# Fitting a minibinder to a helical surface of gluconokinase

A surface that mixes exposed hydrocarbon with polar and charged groups poses a chemical dilemma. Covering its leucines, isoleucine and methionine can favor association, but it also strips water from neighboring groups, which then need new partners. This site on gluconokinase from Candidatus Pseudothioglobus singularis PS1 presented that mixture to an 87-residue helical minibinder.

Target sequence: MLYLIMGVSGSGKSSVGVNLAKTRSIPFYDADDFHNYLNIEKMKQGQSLNDLDRMPWLNLLSSKIKEWNEKGDSVLACSALKQSYRKLLSIDNEITFIFLDGSYDLIFERLSKRKDHFFSKEMLSNQFLDLEKPKDCIKIPIDQSLKDICSMINKKITYLNNYL

Starting binder: MSELRYSREEAEALLRAFLAGENRPDAEEVEAMGQLVVDGAQRKRPDLGEEAKREYFVVFLEMAVAQGLITPEVAEEALRRYERRLQ

The two are predicted to dock like this:
């Protein structure tokens, strides 16, 4: 099973994903590590990626998820903001989506406290405009500690596995 | 059912122009570009079934419509053309 941790930038996908992977003794992957050179350069220049820029990236991730699922459980941090992205990743792949659900204000406050991270109100607003909230997911409120977030995720995963 | 009129090289040229915003493809051209996407997915995942391949085609159409590069009407006709080739 792939456990995909999704949400906007600043929602804690990497921190939650690393912690969950450690707790369950399974691999962790970051979707941003799979972008091609052209997309990396666009992002470094502050340019947004469109859906077609993402297509080669999503196709590569889809094939990686197939490979990882053949080896066992794993965790992937991926924004996956649009339903079409999630649909593409799910083609012949078992994925449990875990949505880190936080308000704009909470995430903006968290991002403004990070001195080693560039962000703008416009960049965050654009991510919230892109976000199509998933209906079939484990939804996790993020106005709580990382420990409590990870405990809640682990409990919900254990519950779902007992009904398989 | 009939083959596509476009070679791989022709479909690649169409797709490059499309991504650059240099054309306004008709449904047959969109069908050819979408088939290229399906072929690329199948090269990475050789065991894709026909329904999985169709989903890759549909996602390409959805993204192209969302970007304003084709109309929903052109996307629907391209999908109908794709499905006719599967029969």
């Amino acid at each position: 099973m792939l456990y995909l941790i999704m949400g906007v930038s600043g929602s804690g996908k990497s921190s939650v994903g690393v912690n969950l992977a450690k707790t369950r003794s399974i691999p962790f992957y970051d979707a941003d590590d799979f972008h091609n050179y052209l997309n990396i350069e666009k992002m470094k220049q502050g340019q947004s990626l469109n859906d077609l820029d993402r297509m080669p990236w999503l196709n590569l991730l889809s094939s990686k998820i197939k490979e990882w699922n053949e080896k066992g459980d794993s965790v992937l941090a991926c924004s996956a903001l649009k339903q079409s992205y999630r649909k593409l990743l799910s083609i012949d792949n078992e994925i449990t989506f875990i949505f880190l659900d936080g308000s704009y204000d909470l995430i903006f406050e968290r991002l403004s406290k990070r001195k080693d991270h560039f962000f703008s109100k416009e960049m965050l607003s654009n991510q919230f405009l892109d976000l199509e909230k998933p209906k079939d997911c484990i939804k996790i409120p993020i106005d709580q500690s990382l420990k409590d977030i990870c405990s809640m995720i682990n409990k919900k995963i254990t519950y779902l596995n007992n009904y398989l | 059912m009939s083959e596509l009129r476009y070679s791989r090289e022709e479909a690649e040229a169409l797709l490059r122009a499309f991504l650059a915003g240099e054309n306004r493809p008709d449904a047959e051209e969109v069908e050819a570009m979408g088939q290229l996407v399906v072929d690329g997915a199948q090269r990475k995942r050789p065991d894709l079934g026909e329904e999985a391949k169709r989903e890759y085609f549909v996602v390409f159409l959805e993204m192209a419509v969302a970007q304003g590069l084709i109309t929903p009407e052109v996307a629907e006709e391209a999908l109908r053309r794709y499905e006719r080739r599967l029969q």

All structures and outcomes here were computed, with no measurements behind them. Each mutant was made from, and compared with, the best design so far, called the incumbent.

## R to N at position 45

The first mutant, R to N at position 45, was predicted to bind more weakly than the starting design. From a binder loop, arginine had hydrogen-bonded to target S62 and the backbone of I91 and D92, while lying against S63 and K66. The mutant could not be placed reliably, perhaps because asparagine was too short to bridge those groups.

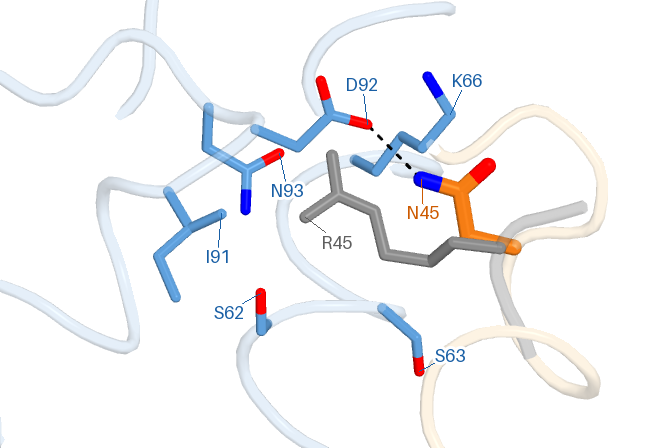
R to N at position 45, with the old side chain gray, the new one orange, and target residues including S62, K66, I91 and D92 blue. Each close-up shows one of several predicted models, with close polar atoms joined by dashes; the text goes by what most predictions agree on, which may be fewer bonds.

## L to V at position 48

The mutant with L to V at position 48 probably bound less strongly, by prediction. This loop leucine had only grazed target D92, so its contacts did not explain why the valine mutant lacked a dependable binding arrangement.

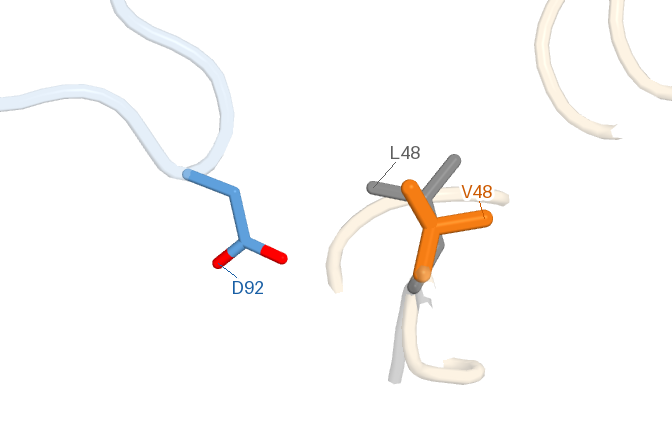
L to V at position 48, beside target D92.

## F to H at position 60

Here F to H at position 60 lowered predicted binding. The phenylalanine, in binder helix 3, had rested against target L52, whereas the mutant's placement was uncertain. A more polar ring may have suited that hydrocarbon neighbor poorly.

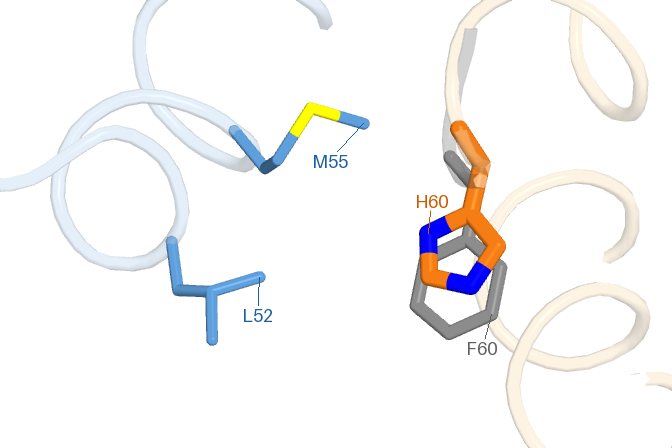
F to H at position 60, near target L52 and M55.

## D to A at position 47, A to N at position 52, F to M at position 60

With D to A at position 47, A to N at position 52 and F to M at position 60, the binder was modelled to hold on about as tightly as the incumbent, which stayed. The loop lost the salt bridge from D47 to target K66, while binder R45 gained one to target D92. In helix 3, N52 met target I91 and D92, and M60 contacted target M55 instead of L52. Gains and losses may have cancelled.

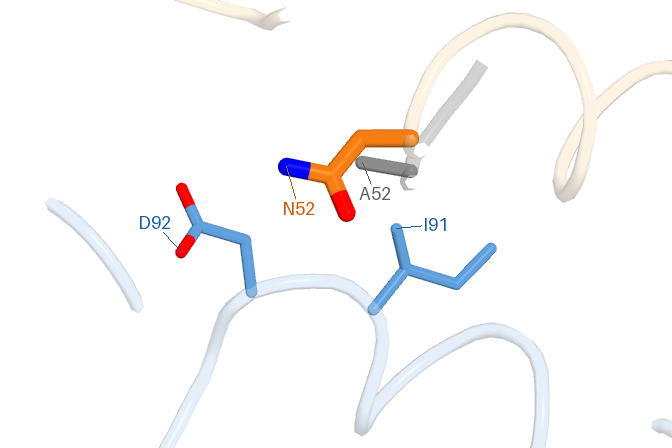
A to N at position 52, beside target I91 and D92.

## E to R at position 55, A to E at position 66, Q to L at position 67

For E to R at position 55, A to E at position 66 and Q to L at position 67, predicted binding was little different. The original helix 3 residues had touched target I91, D51 (lightly), and N50 with D51, respectively. No replacement kept a steady contact, but the binder also sat differently, obscuring individual effects. The starting design remained the incumbent.

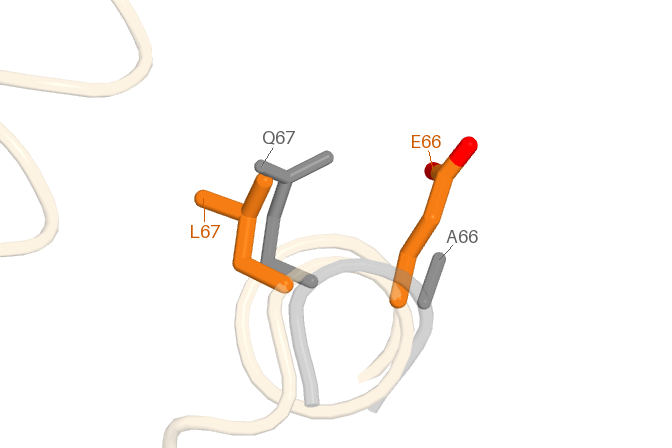
Q to L at position 67 and A to E at position 66, with the old binder overlaid on the new pose and no target residue near enough to draw.

## K to Y at position 44

Next to the incumbent, the mutant with K to Y at position 44 was predicted to bind far better. Lysine, in binder helix 2, had contacted only target S63. Tyrosine spread across target N59, L60 and S63, and its backbone hydrogen-bonded to S63. A broad, rigid ring plausibly covered this helical face better than a flexible, charged chain. This mutant became the incumbent.

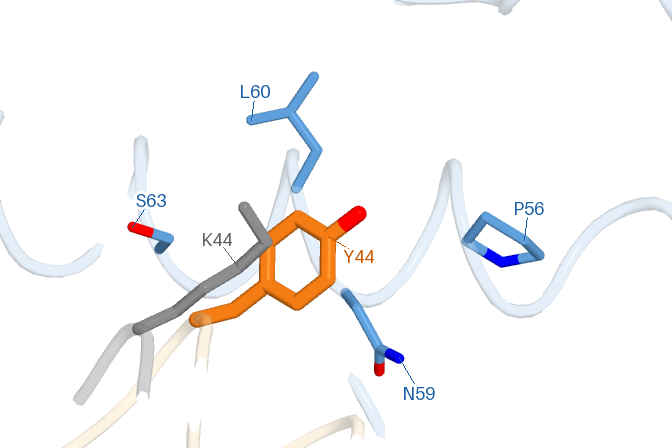
K to Y at position 44, with target P56, N59, L60 and S63.

## A to L at position 41, E to V at position 55, Q to R at position 67

The next mutant combined A to L at position 41, E to V at position 55 and Q to R at position 67, and its computed binding was weaker. Binder L41 leaned on target N59, V55 kept the contact with target I91, and R67 formed a salt bridge to target D51. Meanwhile, binder Y56 switched its hydrogen bond from target S62 to N59, and binder M63 left target M55. Attractive new contacts thus guaranteed nothing, and no single edit could be blamed.

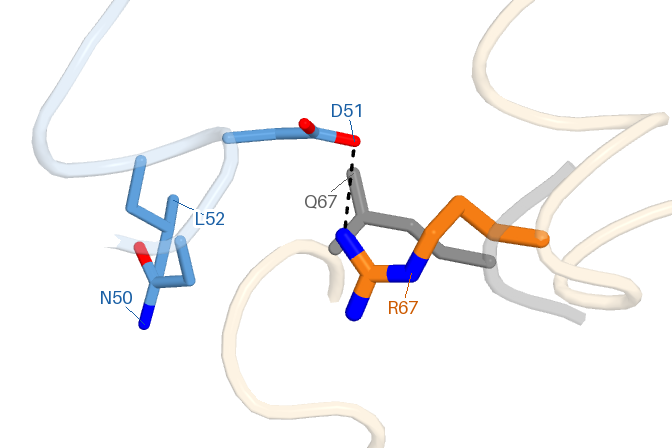
Q to R at position 67, near target N50, D51 and L52.

## Y to D at position 44

The mutant with Y to D at position 44 was expected to bind less strongly. Aspartate merely brushed target S63, giving up the contacts with N59 and L60 and the backbone hydrogen bond. Short and costly to dehydrate, it was probably a poor substitute for the ring.

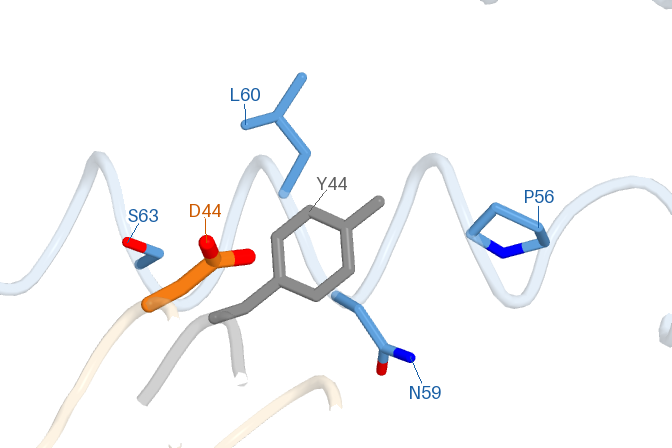
Y to D at position 44, with target P56, N59, L60 and S63.

## Y to L at position 44, R to F at position 45, M to A at position 63

Together, Y to L at position 44, R to F at position 45 and M to A at position 63 sharply lowered predicted binding. No trustworthy complex emerged. The edits removed the tyrosine ring, the arginine's hydrogen-bond donors and a methionine that had touched target D51, M55, S84 and Y85, so their effects could not be separated.

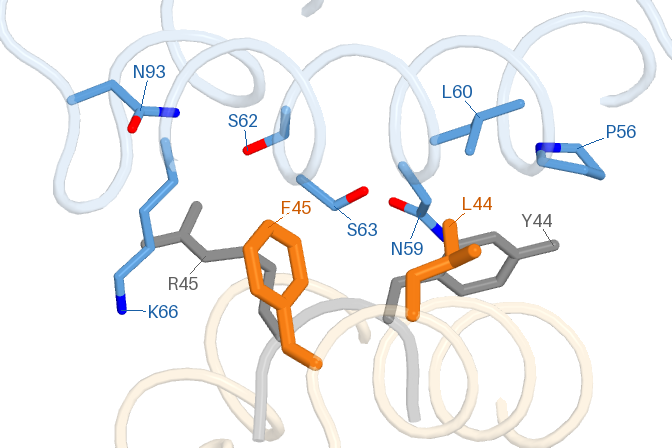
R to F at position 45 and Y to L at position 44, near target N59, L60, S62, S63 and K66.

## M to A at position 63

As for M to A at position 63 alone, the binder was predicted to hold the target more tightly. Alanine gave up methionine's contacts with target D51, M55 and Y85 and only skimmed S84. Elsewhere, binder L15 reached target M55, and binder V59 moved from target L88 to S84 and K87. Removing bulk from helix 3 may have let its neighbors settle more comfortably. The edit was carried forward.

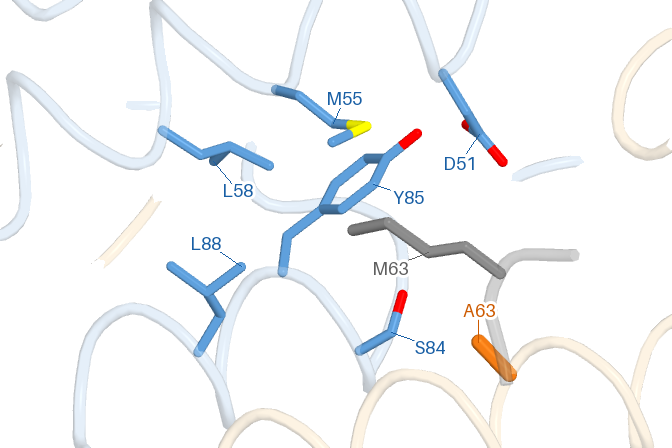
M to A at position 63, among target D51, M55, S84 and Y85.

## V to I at position 59

For V to I at position 59, the modelled interface bound far worse. Isoleucine kept valine's contacts with target S84 and K87 and added I91, while the backbone of binder G40 gained a hydrogen bond to target N59. These gains did not explain the drop, though this helix 3 position may have had little room for another carbon.

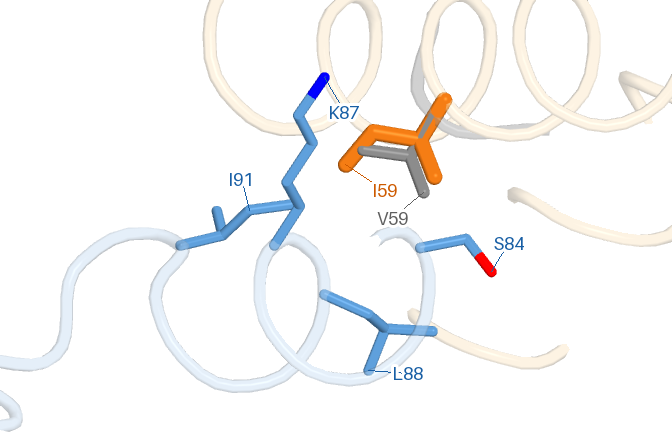
V to I at position 59, with target S84, K87, L88 and I91.

## L to W at position 19, L to V at position 48, E to R at position 55

Compared with the incumbent, the mutant with L to W at position 19, L to V at position 48 and E to R at position 55 was predicted to bind better. Its contacts offered little explanation. W19, in binder helix 1, met target D51 and L52 as leucine had, V48 grazed target D92, and R55 stayed against target I91. Binder Y56 even lost its hydrogen bond to target S62.

Tryptophan may have covered its patch more fully, but no mutant isolated it. All three edits were kept, including the valine that had been unfavorable alone in the starting design.

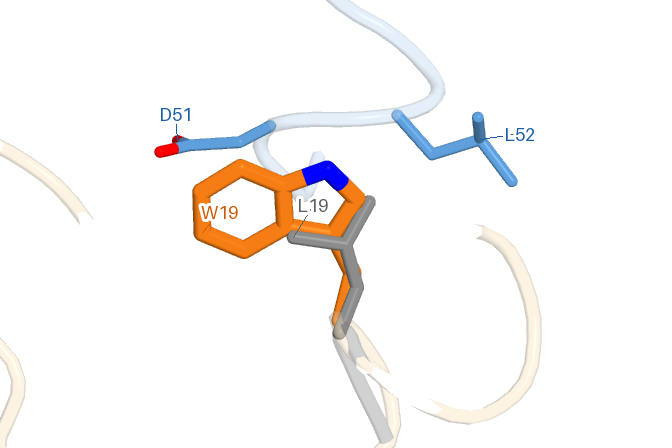
L to W at position 19, beside target D51 and L52.

## G to E at position 40

Evaluated next, G to E at position 40 gave stronger predicted binding. Glycine had made only glancing contact with target N59, whereas glutamate lay against target M55, and binder L15 gained target L52. No new salt bridge appeared, so the benefit may have come from glutamate's methylene groups or from steadying helix 2, since glycine forms helices poorly. This mutant became the incumbent.

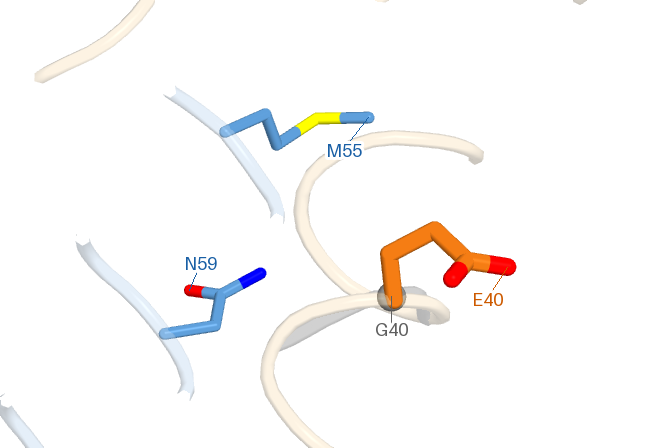
G to E at position 40, near target M55 and N59.

## R to Q at position 45

The mutant with R to Q at position 45 was expected to bind far less strongly. Arginine had still linked target S62 to the backbone of I91 and D92, and without it no convincing placement emerged. Glutamine, though longer than asparagine, apparently could not match the reach and hydrogen-bond donors of arginine.

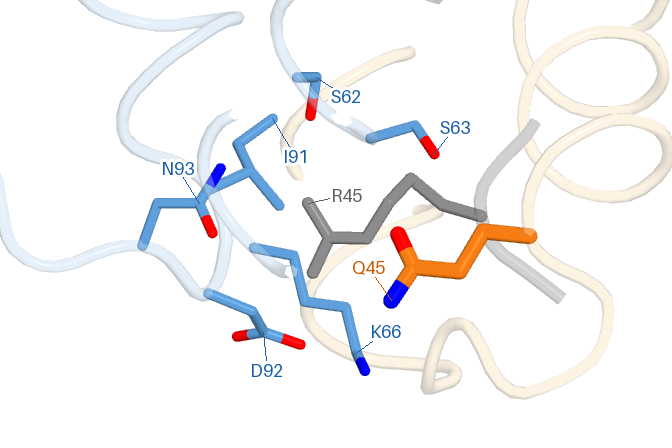
R to Q at position 45, overlaid on the earlier design's pose, with target S62, S63, K66, I91, D92 and N93.

## Y to F at position 56

Here Y to F at position 56 kept predicted binding roughly steady. Both rings reached from helix 3 to target L88 and I91. The hydroxyl had already lost its bond to target S62, which may explain why it was dispensable. The incumbent kept its tyrosine.

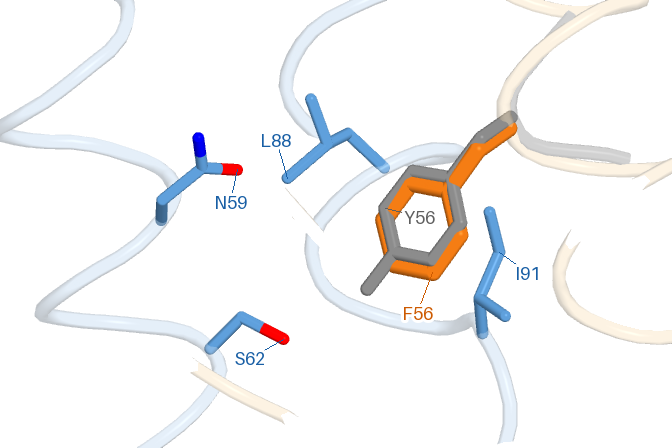
Y to F at position 56, with target N59, S62, L88 and I91.

## E to Y at position 40, R to L at position 45, Y to F at position 56

With E to Y at position 40, R to L at position 45 and Y to F at position 56, the binder was computed to hold the target far more loosely. Its position was too uncertain to assign contacts. Leucine could not supply arginine's side-chain hydrogen bonds, making it the leading suspect, although replacing the glutamate beside target M55 could also have contributed.

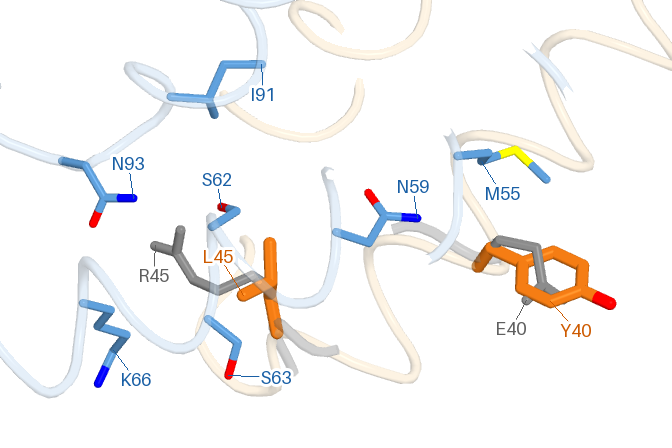
R to L at position 45 and E to Y at position 40, overlaid on the earlier design's pose, near target M55, N59, S62, K66 and I91.

## A to F at position 52

For A to F at position 52, the predicted interface bound worse. Alanine, in helix 3, had scarcely reached target I91 and D92, while phenylalanine lay against both. The added contact did not account for the loss, though shielding the aspartate from water with a nonpolar ring might have carried a cost.

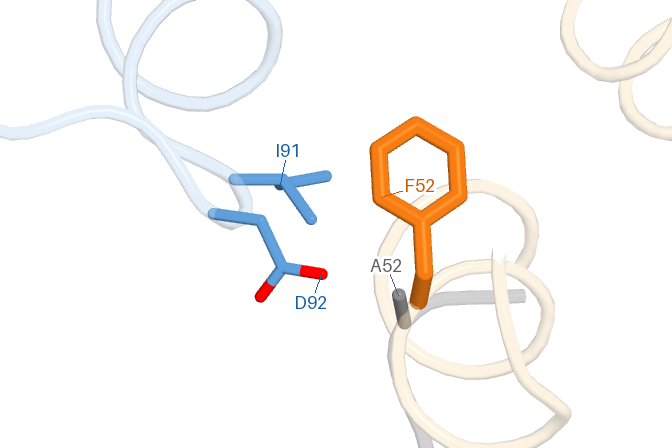
A to F at position 52, beside target I91 and D92.

## Y to Q at position 44

Next to the incumbent, the mutant with Y to Q at position 44 was predicted to bind far worse. Glutamine retained the contact with target N59 and the backbone hydrogen bond to S63, but lost L60, and binder D47 parted from target K66. This suggested that tyrosine's value lay largely in its ring.

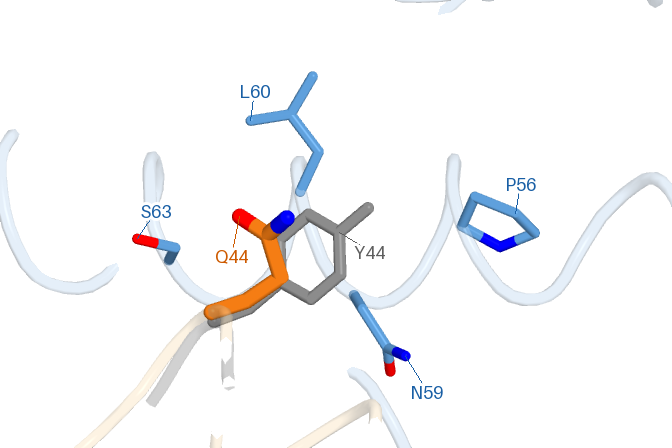
Y to Q at position 44, with target P56, N59, L60 and S63.

## The final design and what the target favored

The best design was the incumbent established by G to E at position 40, which also carried W19, Y44, V48, R55 and A63. Its interface was modelled with confidence, and it was predicted to bind far better than the start.

Final binder: MSELRYSREEAEALLRAFWAGENRPDAEEVEAMGQLVVDEAQRYRPDVGEEAKRRYFVVFLEAAVAQGLITPEVAEEALRRYERRLQ

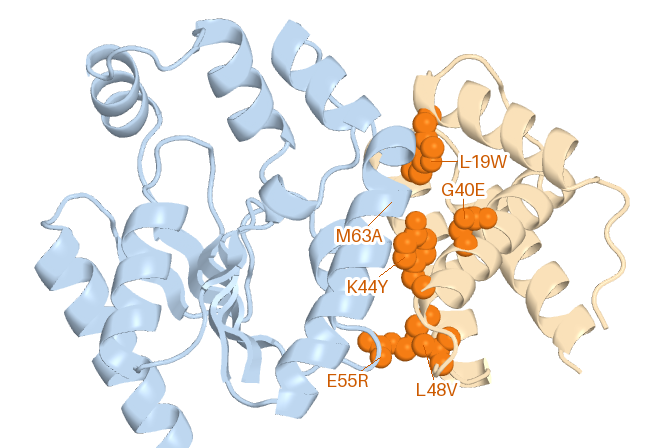
The whole final complex, with the target pale blue, the binder pale orange and side chains that differ from the start as orange spheres.

The predictions most clearly favored two adjacent binder residues: tyrosine at position 44, covering target N59 and L60, and arginine at position 45, hydrogen-bonding to target S62 and the backbone of I91 and D92. Every mutant that replaced either fared worse.

Around target D51, L52 and M55, they favored glutamate over glycine at binder position 40, alongside the nonpolar surfaces of binder L15 and W19, although tryptophan was supported only in combination. In binder helix 3, they favored alanine at position 63 and valine at position 59, and accepted either tyrosine or phenylalanine at position 56 against target L88 and I91. Binder E62 paired with target K87 and binder Q67 hydrogen-bonded to target D51, but neither contribution was isolated.

The predictions argued against histidine at binder position 60, and against the added bulk of phenylalanine at 52, isoleucine at 59 or methionine at 63. At those last three positions, a smaller side chain gave better predicted binding even though it touched less of the target.